# A nanobody against a bacterial nucleotidyltransferase domain

A tyrosine on a helix is the most distinctive residue of this site on a bacterial nucleotidyltransferase domain-containing protein. A tryptophan and a phenylalanine lie nearby, with acidic residues around the edges. The binder is a nanobody (VHH) of 114 residues.

Target sequence: MLTGSDQKLILELKRRVQKAAGDRLQSLVAYGSRAWGGAGPDSDLDVAAIIQGLTPELETALQEAAYQVMWDHDFSPLISLKVFDAKNFAAFQEQGFSFYRKVAREGISL

Starting nanobody: QVQLVESGGGLVQVGGSLRLSCVVSGSTFSTVAMGWYRQAPGKRREMVADINKDGDAKYAGSVKGRFTISRDNAKKTSYLQMNNVKPEDTGVYYCRLQGSGTYWGQGTQVTVSS

Predicted complex (target, then binder):
């Protein structure tokens, strides 16, 4: 489960991602062990950003946002940000790929 | 497509020096940041040093003043200069790249002996 210290880091991540993506941010979702349990102290915070009209420039800006959050929190935890184009994400989910379905169904909306 | 290869690890005596290198191949080297992390047997992986695209660096308290991270964008390489090494510096050192995603190397062993 997400902890209280995770919540502060997540609020900052959401703020920076929202600022960088604006109206293109469809969803920001936590998944993996910190979201679903079983996390150890070394576990990354796994986050998926679903973006309408994704471009390489926007992906770089989102990765910079995640990096700055890590910098501000002394790289503990690390943030593993995966950035997906919304149309591509929906297509893979419809094709039945388990990762995309699980993130969509069981991810924690941030 | 992005690959990180660490080198320079090995055996070093207490008080000695060692220089680790991480060569990046692929398209994203200079986008965001590079870092060095380590894991000792029975311990958590920890940040050692991280350097952003502008050359600003952050260090774990345990290595401040002894280790220096640098990057050479022309060679697509990150360096970790380890000076005055101590037994607690023993571990596997991993290079990390933050670009169009997060990438890790396979690690290089550093062993500090008395």
């Amino acid at each position: 489960m997400l902890t209280g210290s995770d919540q502060k880091l997540i609020l900052e991540l959401k703020r920076r991602v929202q600022k960088a993506a604006g109206d293109r941010l469809q969803s920001l979702v936590a998944y993996g062990s910190r979201a679903w349990g079983g996390a150890g102290p070394d576990s990354d915070l796994d986050v998926a950003a679903i973006i309408q009209g994704l471009t390489p420039e926007l992906e770089t800006a989102l990765q910079e946002a995640a990096y700055q959050v890590m910098w501000d929190h002394d790289f503990s935890p690390l943030i593993s940000l995966k950035v997906f184009d919304a149309k591509n994400f929906a297509a893979f989910q419809e094709q039945g790929f388990s990762f995309y379905r699980k993130v969509a169904r069981e991810g924690i909306s941030l | 497509q992005v690959q990180l290869v660490e080198s320079g690890g090995g055996l070093v005596q207490v008080g000695g020096s060692l220089r680790l290198s991480c060569v990046v191949s692929g398209s994203t080297f200079s986008t965001v940041a590079m870092g060095w992390y380590r894991q000792a047997p029975g311990k958590r992986r920890e940040m050692v040093a991280d350097i952003n695209k502008d050359g600003d660096a952050k260090y774990a308290g345990s290595v401040k003043g002894r280790f220096t991270i640098s990057r050479d964008n022309a060679k697509k390489t990150s360096y970790l200069q380890m000076n005055n090494v101590k037994p607690e510096d023993t571990g596997v050192y991993y290079c990390r790249l933050q670009g169009s995603g997060t990438y890790w190397g396979q690690g290089t062993q550093v062993t500090v002996s008395s």

The structures and binding outcomes here are all predictions, with no laboratory measurement behind them. Numbering runs sequentially along each chain and follows no antibody scheme.

At the start, all three binder CDR loops touch that tyrosine, target Tyr67. The binder's framework covers target Phe75 and Leu78 and forms salt bridges with target Asp42 and Asp44. Each round mutates the running best, initially the starting nanobody, and is compared with it.

## The loops around target Tyr67

Round 1 tries D50P in CDR2, which is predicted to bind worse. Asp50 hydrogen bonds to target Tyr67 and packs against it and Phe75. Proline touches target Trp71 and Phe75 but has no side-chain acceptor. The backbone of binder Ile51 picks up a bond to the tyrosine, apparently without making up the loss.

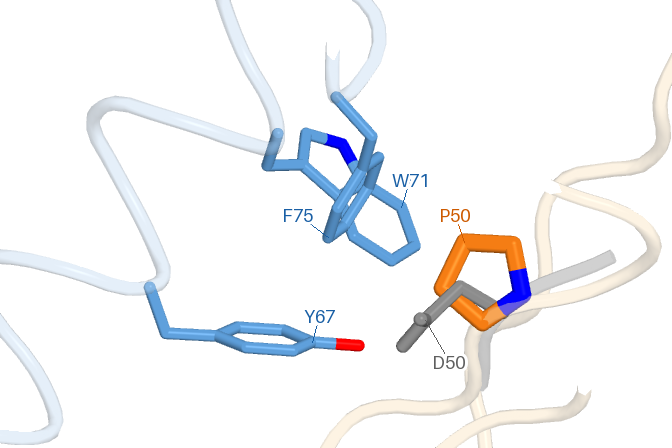
D50P beside target Tyr67, Trp71 and Phe75, with the old side chain gray, the new one orange and target residues blue. The close-ups each come from a single predicted structure, whose polar contacts are dashed; a bond that most other predictions lack is treated as absent in the text.

Round 2 pairs D50I with K53Y, and predicted affinity falls sharply. No reliable complex emerges. Isoleucine cannot make Asp50's hydrogen bond, a plausible cause, though the replacement of CDR2 Lys53, which grazes target Glu64, may also contribute.

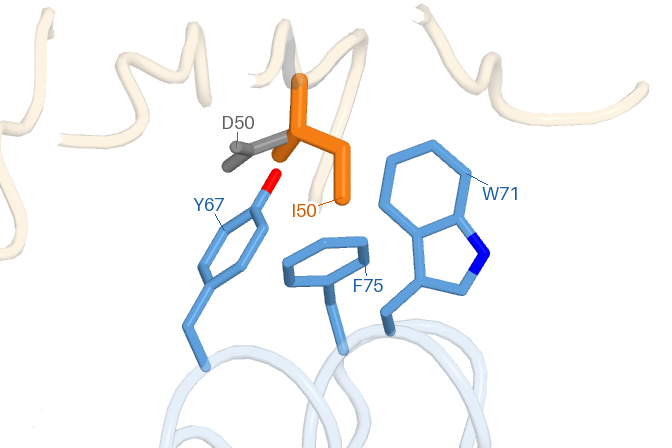
D50I overlaid on the earlier pose, near target Tyr67, Trp71 and Phe75.

In round 3, V32L with D56L is computed to be unfavorable. CDR1 Val32 rests on target Gln63, Glu64 and Tyr67, whereas the longer leucine keeps no stable contact. In CDR2, Leu56 lies against target Trp71, which aspartate only brushes. The lost CDR1 packing may outweigh that gain.

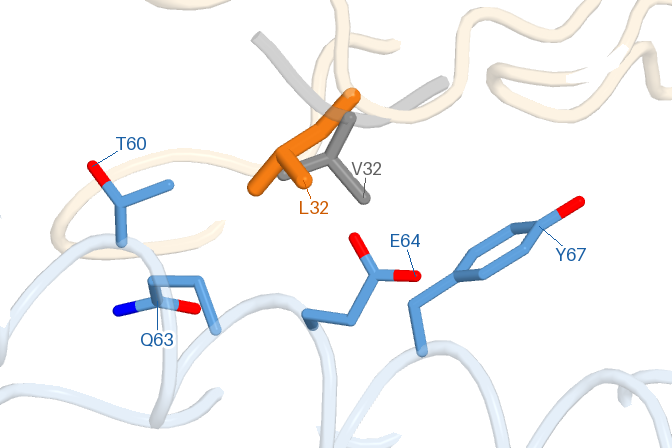
V32L with target Thr60, Gln63, Glu64 and Tyr67.

Round 4 introduces A33S and K53S, and the design is predicted to bind worse. CDR1 position 33 still touches target Tyr67, while position 53 loses its faint contact with target Glu64. These small shifts do not clearly explain the result.

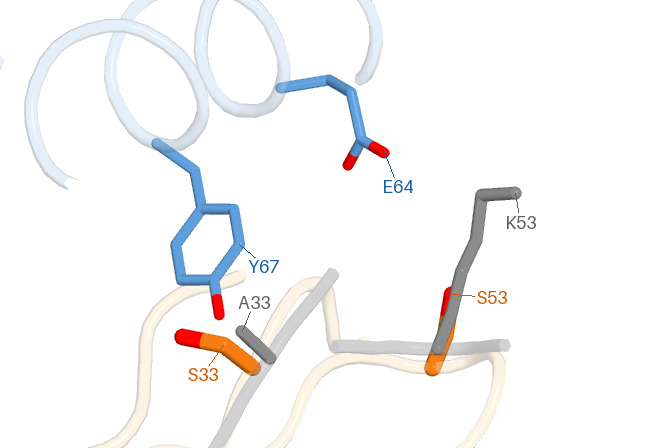
A33S and K53S near target Glu64 and Tyr67.

Q98M, in round 5, is predicted to be deleterious. Methionine preserves this CDR3 position's packing on target Tyr67 but drops the hydrogen bond to target Gln63, and some framework contacts fade. The glutamine's amide therefore seems to matter beyond its bulk.

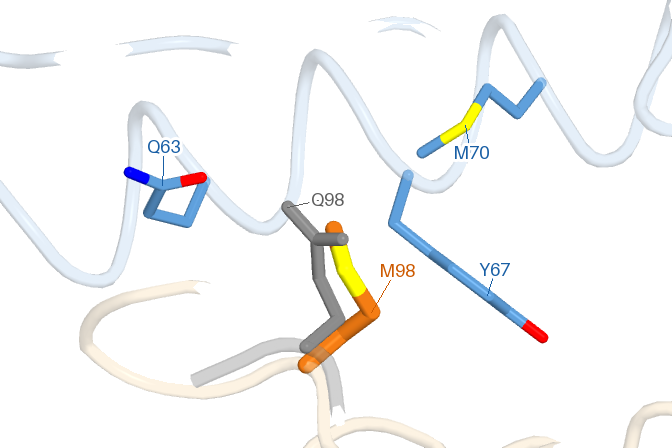
Q98M with target Gln63, Tyr67 and Met70.

Round 6 combines D50E and N52S, and predicted affinity rises. Glutamate retains the hydrogen bond to target Tyr67 and the packing on Tyr67 and Phe75. The smaller Ser52 only skims the tyrosine, and the backbone of binder Gly99 gains a bond to target Gln63. Neither mutation can be credited alone, and both enter the running best.

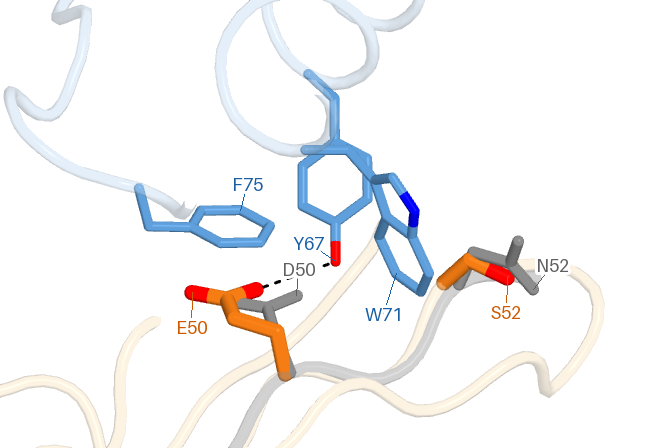
D50E and N52S beside target Tyr67, Trp71 and Phe75.

## The CDR3 base and the CDR2 flank

With T31S and R96L in round 7, the design is predicted to bind much worse. CDR1 position 31 makes no lasting contact either way. Arg96, at the base of CDR3, packs on target Leu78, which the shorter leucine hardly reaches, and binder Gln98 loses its bond to target Gln63. The arginine may help position the loop.

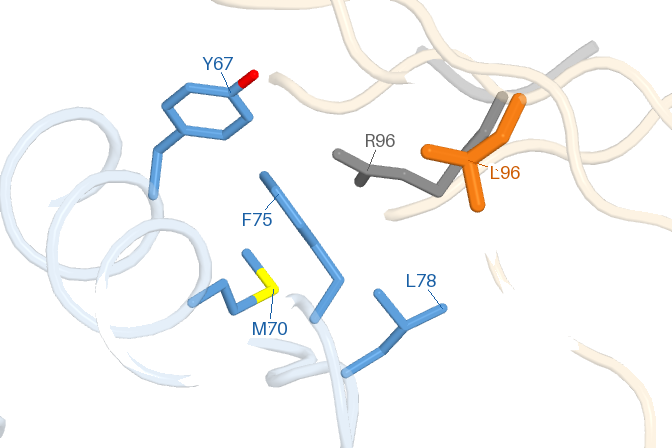
R96L with target Tyr67, Met70, Phe75 and Leu78.

Round 8, K58D with G99H, is computed to be strongly unfavorable, leaving no credible pose. CDR2 Lys58 lies along target Trp71, hydrogen bonds to its backbone and forms a salt bridge with target Asp74. Aspartate would set like charges together, while histidine could crowd Gly99's approach to target Gln63.

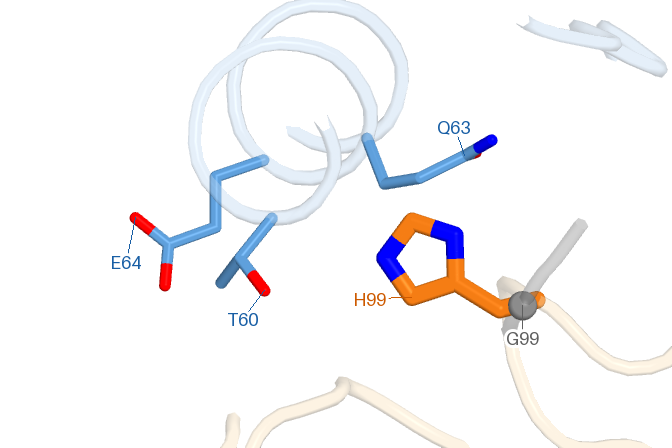
G99H superimposed on the earlier pose, near target Thr60, Gln63 and Glu64.

Predicted affinity drops steeply with K58I and R96W in round 9. The binder finds no dependable placement. Isoleucine lacks the amine that engages target Trp71 and Asp74, and tryptophan puts a rigid ring where arginine meets target Leu78. Either could be responsible.

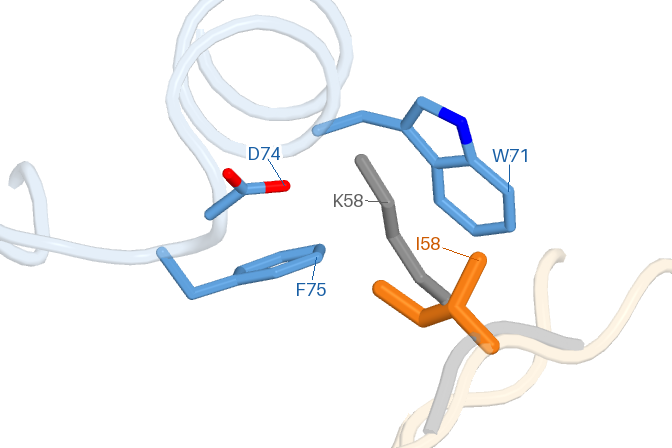
K58I laid onto the earlier pose, with target Trp71, Asp74 and Phe75.

Round 10 brings K53H and K58A, a pair predicted to be highly deleterious. The complex is too uncertain to read. In the running best, Lys53 forms a salt bridge with target Glu64, so the mutations remove positive partners for both Glu64 and Asp74.

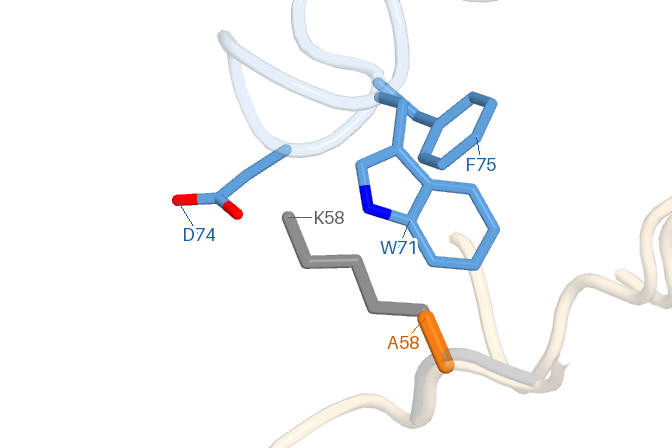
K58A overlaid on the earlier pose, with target Trp71, Asp74 and Phe75.

In round 11, K53F with G99P is predicted to bind far worse. Phe53 gives up the salt bridge to target Glu64. Pro99 touches target Gln63 but has no backbone NH to donate, and Gly99's hydrogen bond is gone. The pose shifts, breaking the links from binder Gln98 to target Gln63 and binder Arg45 to target Asp44.

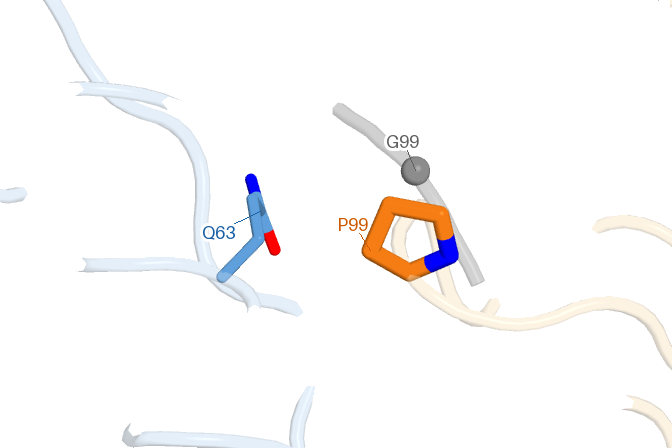
G99P against target Gln63.

Round 12 tests A33I and K58M, and predicted affinity falls a long way. No trustworthy pose remains. Methionine approximates lysine's length without its charge, and isoleucine may be too large for Ala33's place against target Tyr67.

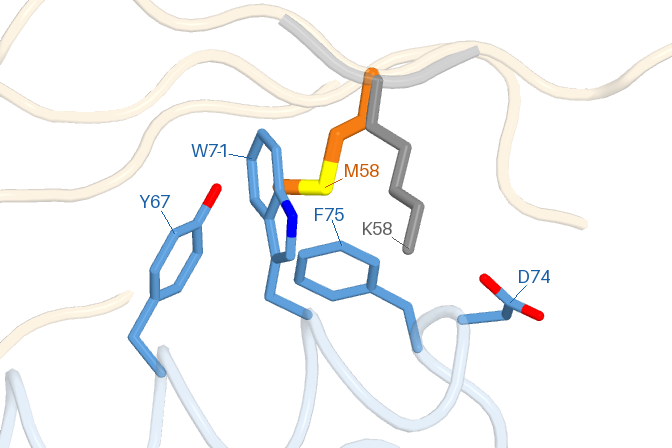
K58M placed on the earlier pose, with target Tyr67, Trp71, Asp74 and Phe75.

## The target's strand and helix

S100N, in round 13, is computed to be favorable. Ser100 in CDR3 only grazes the target. Asparagine packs on target Glu59, Lys82 and Val83, and hydrogen bonds to Gln63 and the Val83 backbone. Its longer amide side chain appears well suited to bridging helix and strand. The mutation joins the running best.

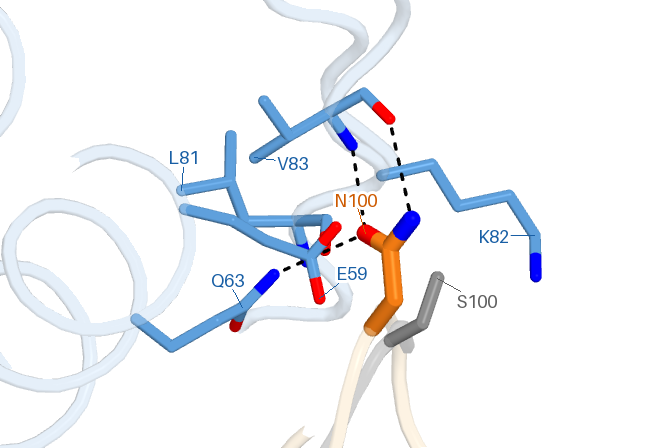
S100N among target Glu59, Gln63, Leu81, Lys82 and Val83.

Round 14 makes K58I alone, and the design is predicted to bind far worse. With no convincing pose, this single mutation shows how much the modelled complex depends on Lys58, probably through its bonds to target Trp71 and Asp74. Losing the lysine could account for rounds 8, 9, 10 and 12, so their other mutations cannot be judged.

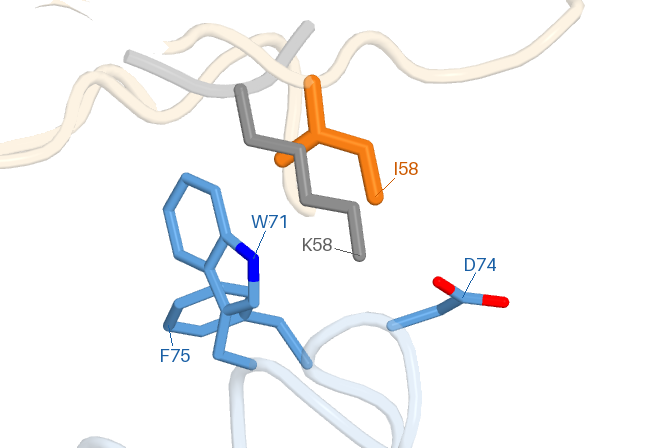
K58I beside target Trp71, Asp74 and Phe75.

For D56N with N100S in round 15, predicted affinity falls. Asn56 gains packing on target Trp71, but Ser100 gives up asparagine's hydrogen bonds and close fit, and CDR1 contacts thin out. Reversing round 13 is the likely cost.

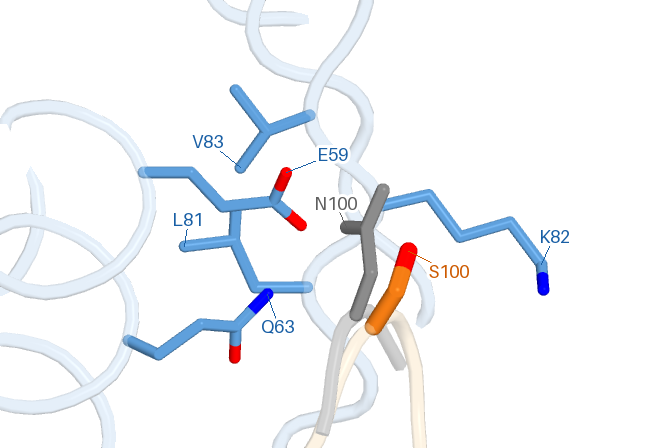
N100S with target Glu59, Gln63, Leu81, Lys82 and Val83.

## CDR1 and the aromatic patch

Round 16 tries F29I, which is predicted to be about neutral. CDR1 Phe29 touches target Pro56 and Glu59, and isoleucine keeps neither contact. Binder Val32 also lifts off the helix, suggesting that this CDR1 packing is dispensable here. The running best keeps Phe29.

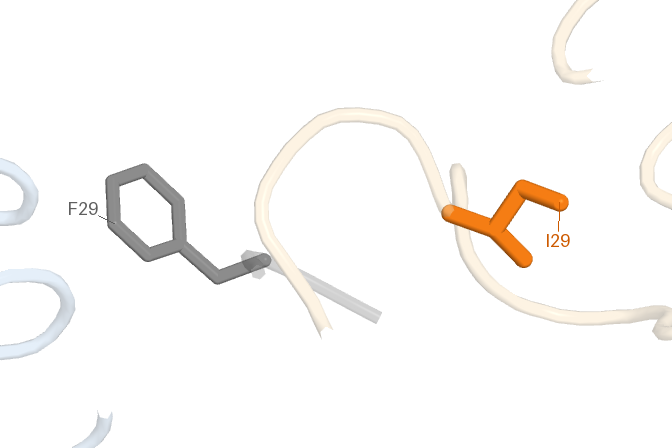
F29I, with the old binder laid onto the new pose and no target residue close enough to draw.

Round 17 joins E50D to Q98Y and is computed to be unfavorable. Tyr98 spreads over target Tyr67, Met70 and Phe75 but loses the hydrogen bond to Gln63. Asp50 touches only target Phe75, with no bond to Tyr67. As with methionine at 98, packing seems a poor substitute for the amide, though both mutations may contribute.

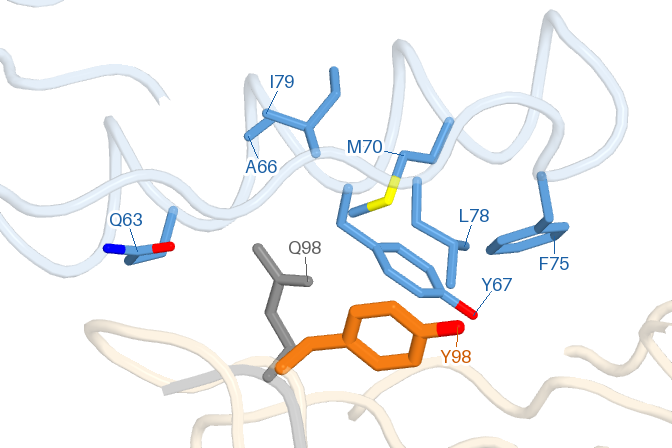
Q98Y with target Gln63, Tyr67, Met70, Phe75 and Leu78.

In round 18, T31L with E50D is predicted to bind better. With Gln98 present, Asp50 keeps the hydrogen bond to target Tyr67. CDR2 gains packing, with Ser52 on target Tyr67, Asp56 on Trp71 and Lys58 on Phe75, although Lys53's salt bridge lapses. The shorter acid may let the loop settle closer, but Leu31, which has no regular target contact, could act indirectly. Both are carried forward.

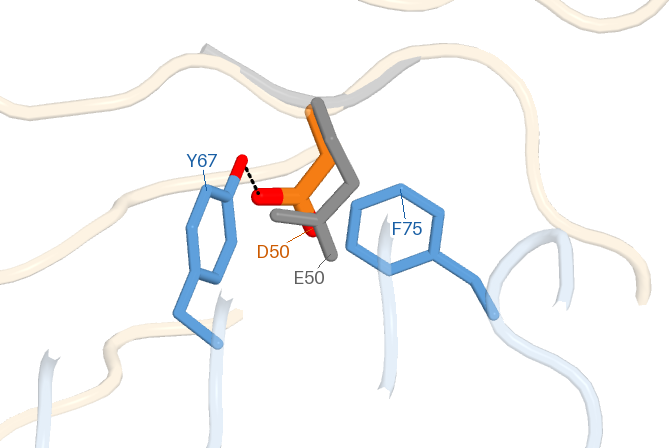
E50D beside target Tyr67 and Phe75.

Round 19, S52E with R96F, is predicted to be severely deleterious. No well-defined complex forms. Glutamate adds bulk and charge near binder Asp50, where Ser52 rests on target Tyr67, and phenylalanine replaces the arginine lying on target Leu78. Their effects cannot be separated.

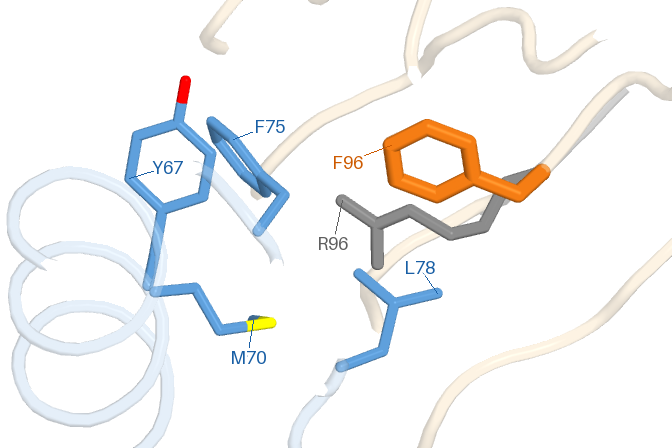
R96F with target Tyr67, Met70, Phe75 and Leu78.

## The whole interface

The overall best is the round 18 design, predicted to bind far better than the start. It carries T31L, N52S and S100N, with position 50 back at aspartate.

Final nanobody: QVQLVESGGGLVQVGGSLRLSCVVSGSTFSLVAMGWYRQAPGKRREMVADISKDGDAKYAGSVKGRFTISRDNAKKTSYLQMNNVKPEDTGVYYCRLQGNGTYWGQGTQVTVSS

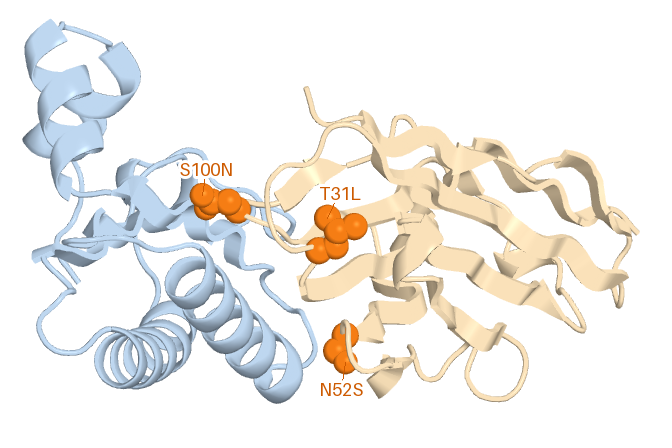
The final complex, with the target pale blue, the binder pale orange and side chains that differ from the start as orange spheres.

The predictions favor a binder that surrounds the target's aromatic patch with well-placed polar groups. Binder Lys58 is the clearest requirement, offering a long chain to target Trp71 and a positive charge to Asp74. Position 50 suits an acid, Asp or Glu, that hydrogen bonds to target Tyr67, with small residues at 33 and 52 alongside. In CDR3, amides at 98 and 100 engage target Gln63, and Asn100 also reaches the strand at Val83.

Binder Gly99 and Arg96 look worth keeping, though neither was changed alone. The framework contacts go untested: Tyr37 and Trp104 on target Leu78, Met47 on Phe75, and Arg44 and Arg45 on the acidic loop. Binder position 29 tolerates isoleucine.

The predictions argue against removing the charge at 58, or trading the hydrogen-bonding side chains at 50 and 98 for hydrophobic ones, even where the replacement adds packing.